Designing a nanobody against a PucR family transcriptional regulator

The target is a PucR family transcriptional regulator from Actinomycetes, possibly a single domain of it: MSPSKDLLRTAEVFLDAGGVASIAAAHLHVHRTTLYYRLSRITETTGLDLQDGLDRLTLHLAIKAAKVCGYL

The starting nanobody, numbered sequentially along its chain rather than by an antibody scheme: QVQLVESGGGLAKPGGSLRLSCVATGTSVRLGIVGWYRQAPGKDRELVAEINILGSTNYADSVKGRFTISRDDAKNAVYLQMSDLKSEDTAVYYCNIEVPPSGPDSSGHESYWGQGTRVTVSS

Here is the predicted structure of the unmutated complex.
Amino acid sequence: MSPSKDLLRTAEVFLDAGGVASIAAAHLHVHRTTLYYRLSRITETTGLDLQDGLDRLTLHLAIKAAKVCGYL
Amino acid sequence: QVQLVESGGGLAKPGGSLRLSCVATGTSVRLGIVGWYRQAPGKDRELVAEINILGSTNYADSVKGRFTISRDDAKNAVYLQMSDLKSEDTAVYYCNIEVPPSGPDSSGHESYWGQGTRVTVSS
Repeated sequence: MSPSKDLLRTAEVFLDAGGVASIAAAHLHVHRTTLYYRLSRITETTGLDLQDGLDRLTLHLAIKAAKVCGYL
Repeated sequence: QVQLVESGGGLAKPGGSLRLSCVATGTSVRLGIVGWYRQAPGKDRELVAEINILGSTNYADSVKGRFTISRDDAKNAVYLQMSDLKSEDTAVYYCNIEVPPSGPDSSGHESYWGQGTRVTVSS
């Protein structure tokens, strides 16, 4: 899987889990350090703060909308 | 060659305050999960506080409301502000960083420890 697909899947799983890192890491079969590293990459790429509820909503909605529209 | 150096320990009275520092070299505190652990005589080492890569914090129940972890990315340091100290806080305090491994292995991690700084709280 390409690096950008790994990051988007990681973001979606994390956001679907309500921002609960332990649940997301388990679903992705990665250590929590890897999860947080990937999330930090998402933060750098998007400029969004994944500790902020509105930024979480923005990214979550964007991912879901992109999938519905066939961009993902 | 990752190195963590703790400082700021010492003797305090009950109700007092201390500030512990952990300065890292050979790695970046921004790219790892950094935690403070403590070990009292005859007990296992326990997590006291941690700060993850996103800046979120987690605390042991026994220190919530009294201890605060913070990170200074520019100084490559992590701090533990200890307030309202109690005799049960007496321990050697250790700094730890967990970083993702280099390369493609996404299930592993690397962990590094400092040598510790002693905190003694006594009347």

All structures and outcomes here are computed rather than measured, so every statement about binding is a prediction drawn from a modelled interface.

What happens if the nanobody takes L54V in CDR2 and S107D in CDR3? The result is inferior to the start by the score. Neither design settles into a reliable pose, so contacts cannot explain the difference, and the start remains the best design so far.

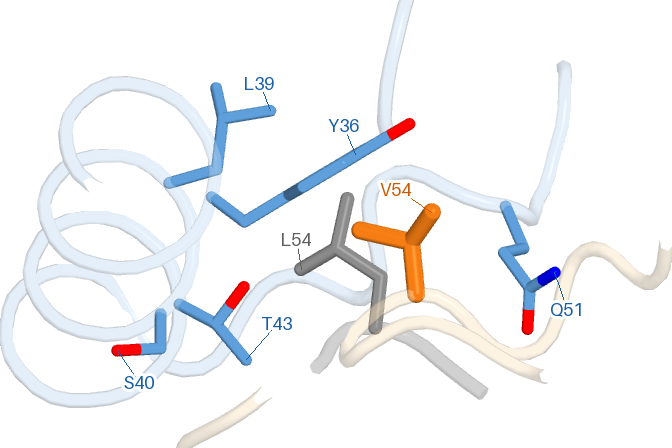
L54V is shown near target Y36, L39 and Q51, with the old side chain gray, the new one orange and the target's residues blue. Dashes in these pictures mark polar contacts in a single prediction; a bond that most other predictions lack is treated as absent in the text.

How about R30L in CDR1 with N52I in CDR2? Computed binding goes down. Two polar side chains become hydrophobic, but there is still no trustworthy pose to interpret, and both replacements are dropped.

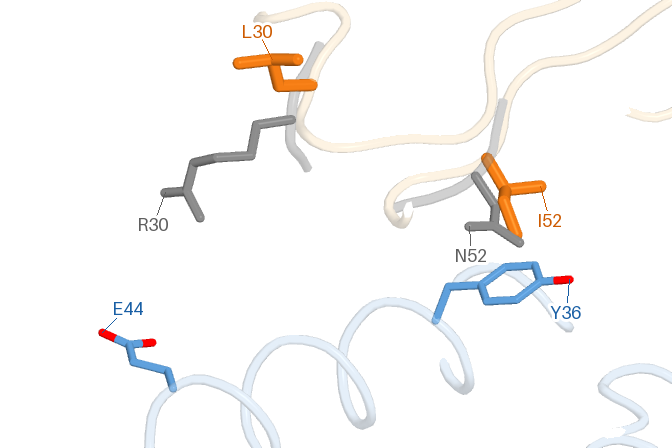
N52I and R30L are shown with target Y36 and E44.

What do L31Y in CDR1 and I53G in CDR2 do? The modelled interface improves greatly, and a credible pose appears. The nanobody's Y31 lies against Y37, R41 and E44 on a target helix and hydrogen-bonds to E44, while its G53 only grazes target Y36 and S40. Tyrosine offers a broad ring with a polar tip, and glycine may let the loop approach more closely, though their contributions cannot be separated. This becomes the best design so far.

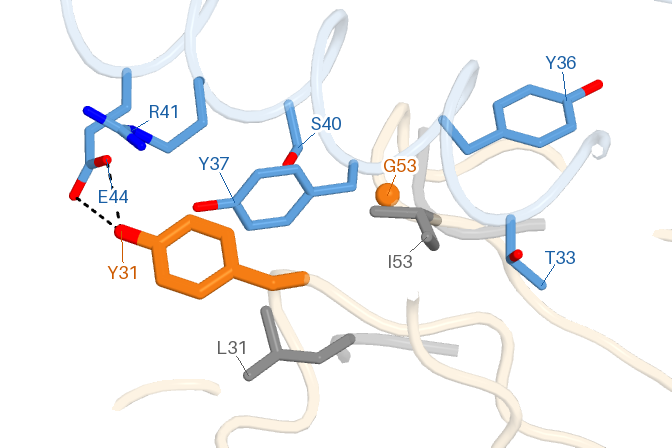
L31Y and I53G are shown with target Y36, Y37, S40, R41 and E44.

Building on that, what comes of L54I and S107M? The design is superior by the score, and both replacements are kept. L54 rested on target F14, Y36, L39, L50 and Q51; I54 holds Y36, L39 and L50 and makes a backbone hydrogen bond to Q51. Where S107 merely brushed target H31, the longer M107 settles against the target's loop residues H29 and V30. The nanobody's G55 and S106 also gain hydrogen bonds, so the benefit may come from either loop.

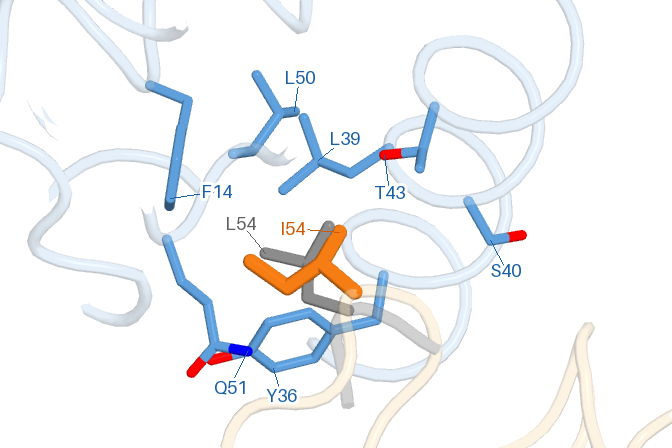
L54I is shown with target F14, Y36, L39, L50 and Q51.

What if Y31I is paired with H109R in CDR3? Computed binding falls sharply. I31 reaches only target Y37, giving up R41 and E44. R109 still lies on target H31 and T33 but lacks the histidine's hydrogen bond to H31, and the salt bridge from the nanobody's E98 to target R32 disappears. These scattered polar losses plausibly add up, and neither replacement stays.

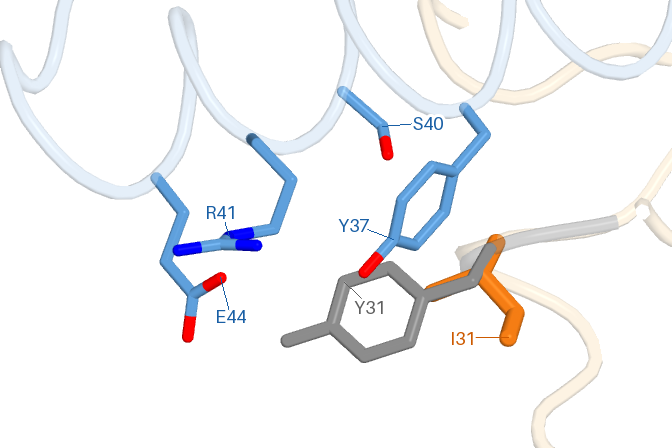
Y31I is shown with target Y37, S40, R41 and E44.

Suppose this step combines Y31L, G53I and M107P? The modelled interface deteriorates severely, and no dependable pose remains. Two replacements restore starting residues, and proline removes the methionine that covered target H29 and V30. This fits a need for Y31, G53 or both, although proline could also distort CDR3. All three are discarded.

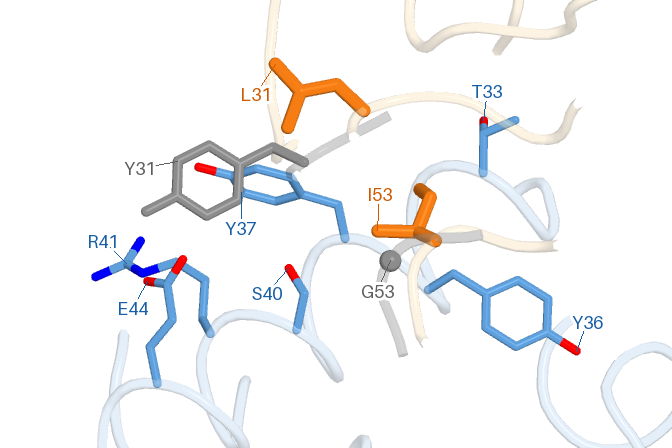
Y31L and G53I are shown with target Y36, Y37, S40, R41 and E44.

Within CDR3, what do P101R and M107G change? Computed binding stays about level. P101 hardly met target T34, and R101 finds no lasting partner. G107 gives up target H29 and V30 and just skims H31 and T34, while the nanobody's E98 trades its R32 salt bridge for a hydrogen bond to target T33. The methionine's packing therefore seems dispensable in this setting. The best design so far is unchanged.

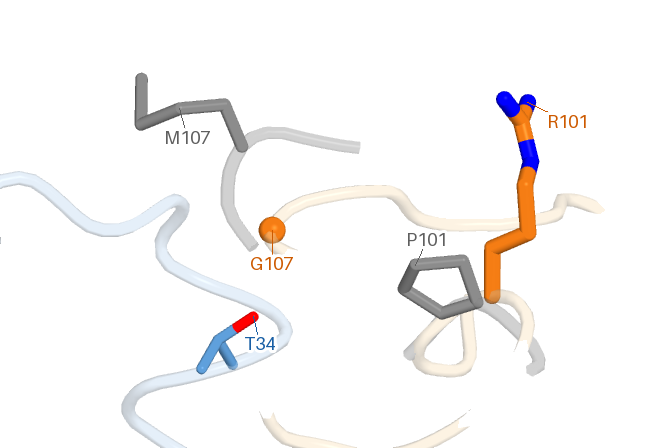
M107G and P101R are shown with target T34, with the old binder laid onto the new pose.

How does the design fare with N52V and H109Y? It is inferior by the score. V52 still touches target Y36 but cannot hydrogen-bond to it as asparagine did. Y109 keeps its place on target H31 and T33 yet, like arginine before it, misses the hydrogen bond to H31. New bonds from the nanobody's R30 and E98 apparently do not compensate, and the pair is set aside.

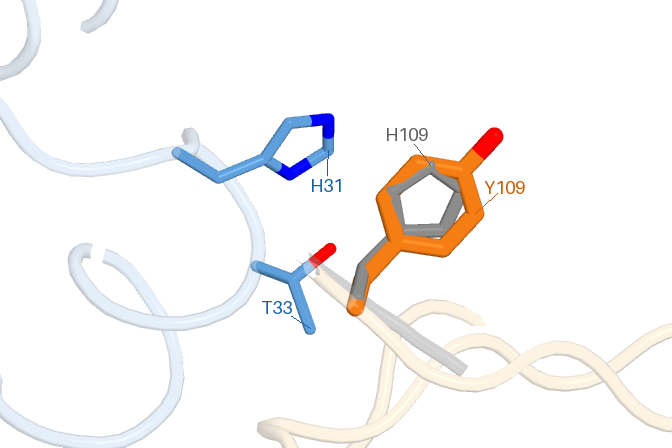
H109Y is shown with target H31 and T33.

What follows from Y31F together with I54Y? Computed binding drops a long way. F31 lies on target Y37, S40 and R41 but, lacking the hydroxyl, loses E44. Y54 actually contacts more than isoleucine did, adding packing on target F14 and Q51 and hydrogen bonds to target R56 and the L50 backbone, while the nanobody's N52 loses its bond to Y36. Losing E44 or accommodating a bulky ring may outweigh those additions. Neither replacement is kept.

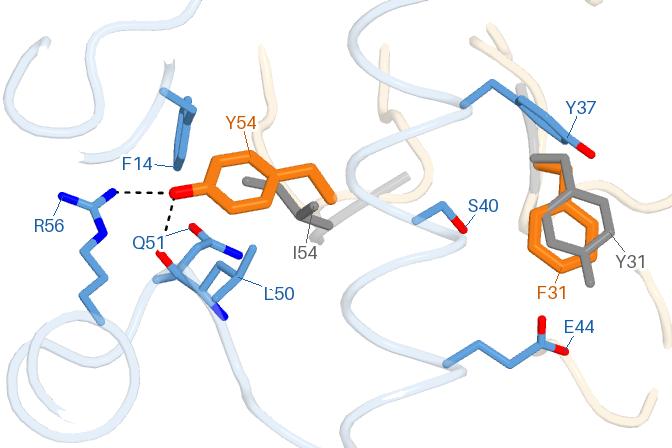
I54Y and Y31F are shown with target F14, Y37, E44, L50, Q51 and R56.

What about R30F in CDR1 and S56D in CDR2? The modelled interface deteriorates. F30 lies on target S40 and T43 instead of E44, removing a positive charge from beside that acidic residue. D56 hydrogen-bonds to target Q51 just as serine did, but the nanobody's I54 and S106 each lose a hydrogen bond. Either the change in charge or those losses could be responsible, and the step is not retained.

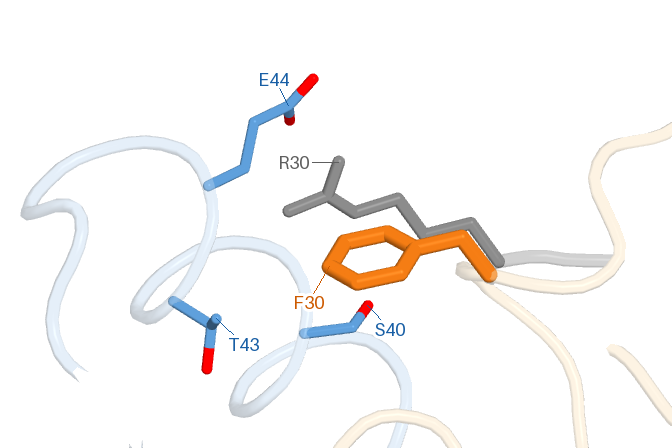
R30F is shown with target S40, T43 and E44.

Now what of S28T, G55N and S106K, one in each CDR? Computed binding goes up, giving a new best design so far with all three. The contacts do not explain why. Position 28 has no stable partner before or after, and N55 only brushes target Q51, where glycine made a backbone hydrogen bond. K106 keeps the backbone-to-backbone bond with target H31 but loses the bond to H29 and brings its positive charge near target R38. The nanobody's N52 also loses its hydrogen bond to Y36.

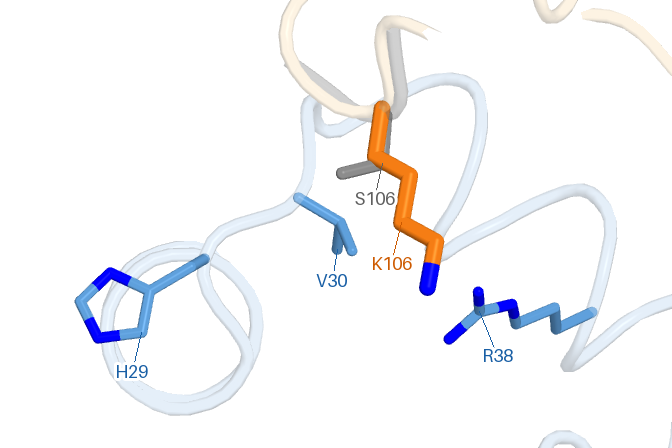
S106K is shown with target H29, V30 and R38.

From there, where do Y31F, S56R and P100A lead? To a design that is inferior by the score. F31 again loses target E44, and in CDR3 the small A100 touches target T34 instead of proline's partners T33 and Y37. The nanobody's new R56 reaches target F14 and hydrogen-bonds to Q51 and the G19 backbone, much more than serine managed. However, it sits near the target's own R56, where repulsion may offset the gain, and the nanobody's I54 loses its bond to Q51. None of the three carries forward.

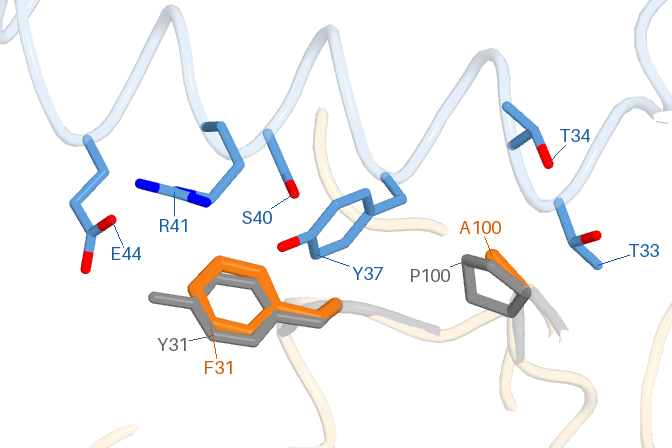
Y31F and P100A are shown with target T33, T34, Y37, R41 and E44.

What is the effect of Y31W with I54V? Computed binding goes down. W31 covers target Y37, S40, R41 and E44 but makes no hydrogen bond to E44. V54 keeps the backbone bond to target Q51 and the packing on Y36 and L39, but loses F14 and L50, which isoleucine reaches in the best design so far. Valine may be too short for this hydrophobic patch, and a larger ring may not substitute for tyrosine's hydroxyl. Both are dropped.

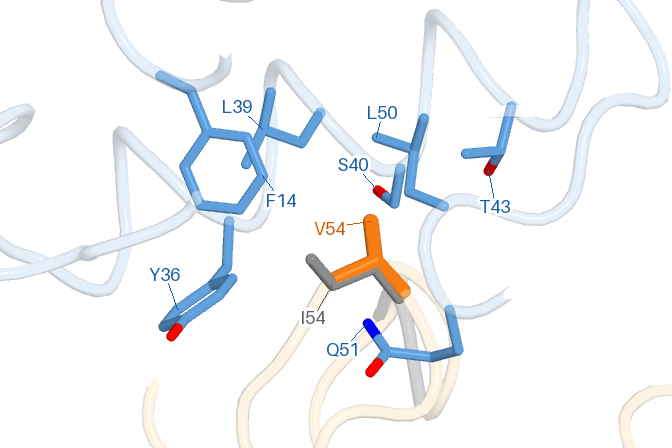
I54V is shown with target F14, Y36, L39, L50 and Q51.

How do I54L and P100V compare? The modelled interface deteriorates. L54 touches the same four hydrophobic target residues as isoleucine but lacks the backbone bond to Q51. V100 retains target T33 and Y37 and adds T34, while the nanobody's M107 slips off target H29. Isoleucine's branching and proline's rigidity may each help position their loops, and both residues stay.

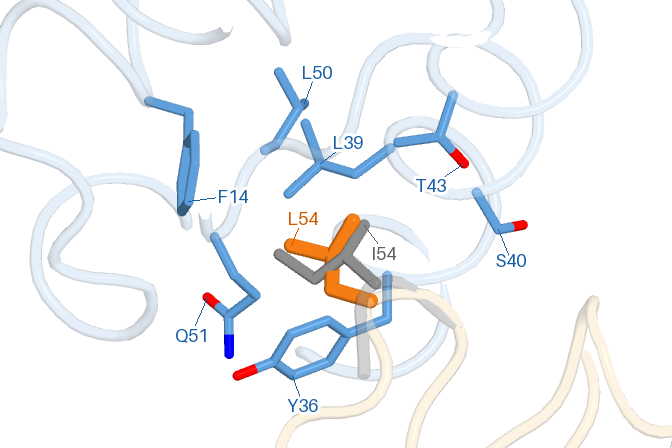
I54L is shown with target F14, Y36, L39, L50 and Q51.

And if I54L comes with Y31L? Computed binding declines, so the pair is rejected. L31 touches only target Y37, and L54 again misses the backbone bond to Q51. The nanobody's R30 gains a salt bridge to target E44 and its N52 regains the bond to Y36, apparently without making up the difference. A pose survives with leucine at 31, which suggests that G53I or M107P contributed to the earlier loss of the pose.

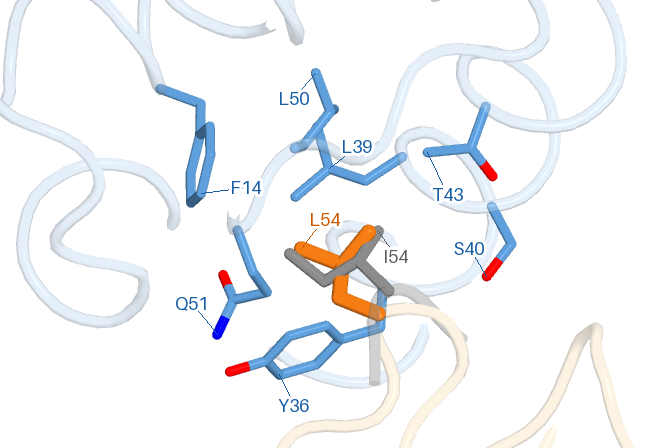
I54L is shown among target F14, Y36, L39, L50 and Q51.

What do N58K in CDR2 and K106S and G108S in CDR3 bring? The design is about equal by the score. S106 keeps the backbone bond to target H31, touches V30 and removes the positive charge near R38. Meanwhile K58, replacing an asparagine with no stable partner, puts a positive charge near target R32, and S108 skims target H31 and T33 as glycine did. The charge effects may cancel, or both may be small. These replacements are not adopted.

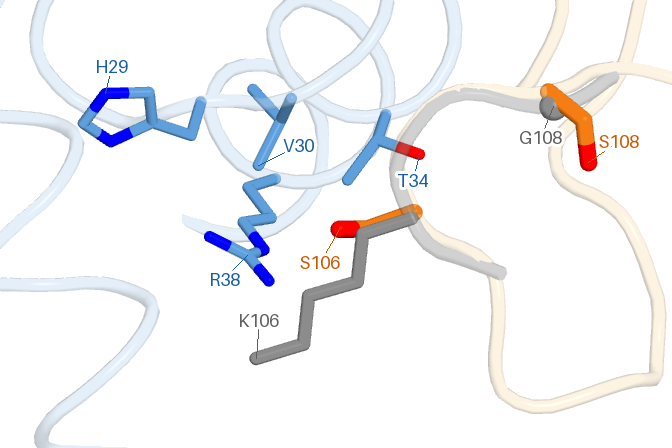
K106S and G108S are shown with target H29, V30, T34 and R38.

The best design overall carries S28T, L31Y, I53G, L54I, G55N, S106K and S107M. It has a confidently modelled interface and is far superior to the start by the score: QVQLVESGGGLAKPGGSLRLSCVATGTTVRYGIVGWYRQAPGKDRELVAEINGINSTNYADSVKGRFTISRDDAKNAVYLQMSDLKSEDTAVYYCNIEVPPSGPDKMGHESYWGQGTRVTVSS

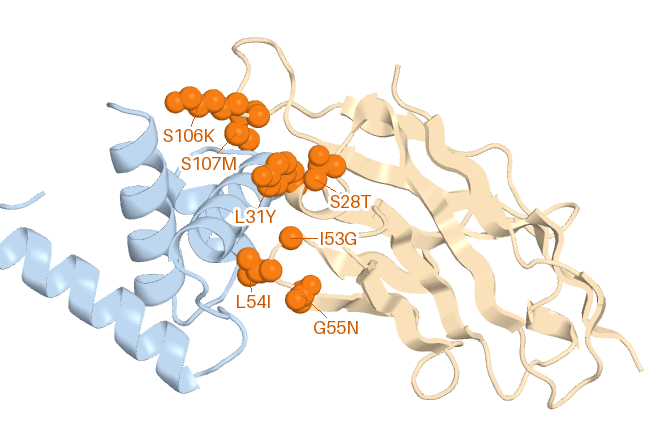
The whole final complex is shown with the target pale blue, the binder pale orange and the side chains that differ from the start as orange spheres.

So what does this target want from a binder? No step changes just one residue, so the answer rests on recurring patterns. The predictions favor tyrosine at nanobody position 31, lying along target Y37 and R41 and hydrogen-bonding to E44, with R30 beside that same glutamate. They favor glycine at 53 and isoleucine at 54, which meets the hydrophobic patch of target F14, Y36, L39 and L50 while bonding through the backbone to Q51. The nanobody's I33 and N52 also rest on target Y36, and its acidic E50 and E98 pair with target R32.

In CDR3, the predictions favor proline at 100 against target T33 and Y37, and histidine at 109 hydrogen-bonded to target H31. Positions 106 and 107 look more tolerant: lysine and serine at 106 both keep the backbone bond to target H31, and glycine can stand in for M107 in the one setting tried. The predictions weigh against side chains at 31 that lose the E44 hydrogen bond, against valine, leucine or tyrosine at 54, and against giving up the hydrogen bond at 109. Additional contacts alone are no guarantee of better computed binding.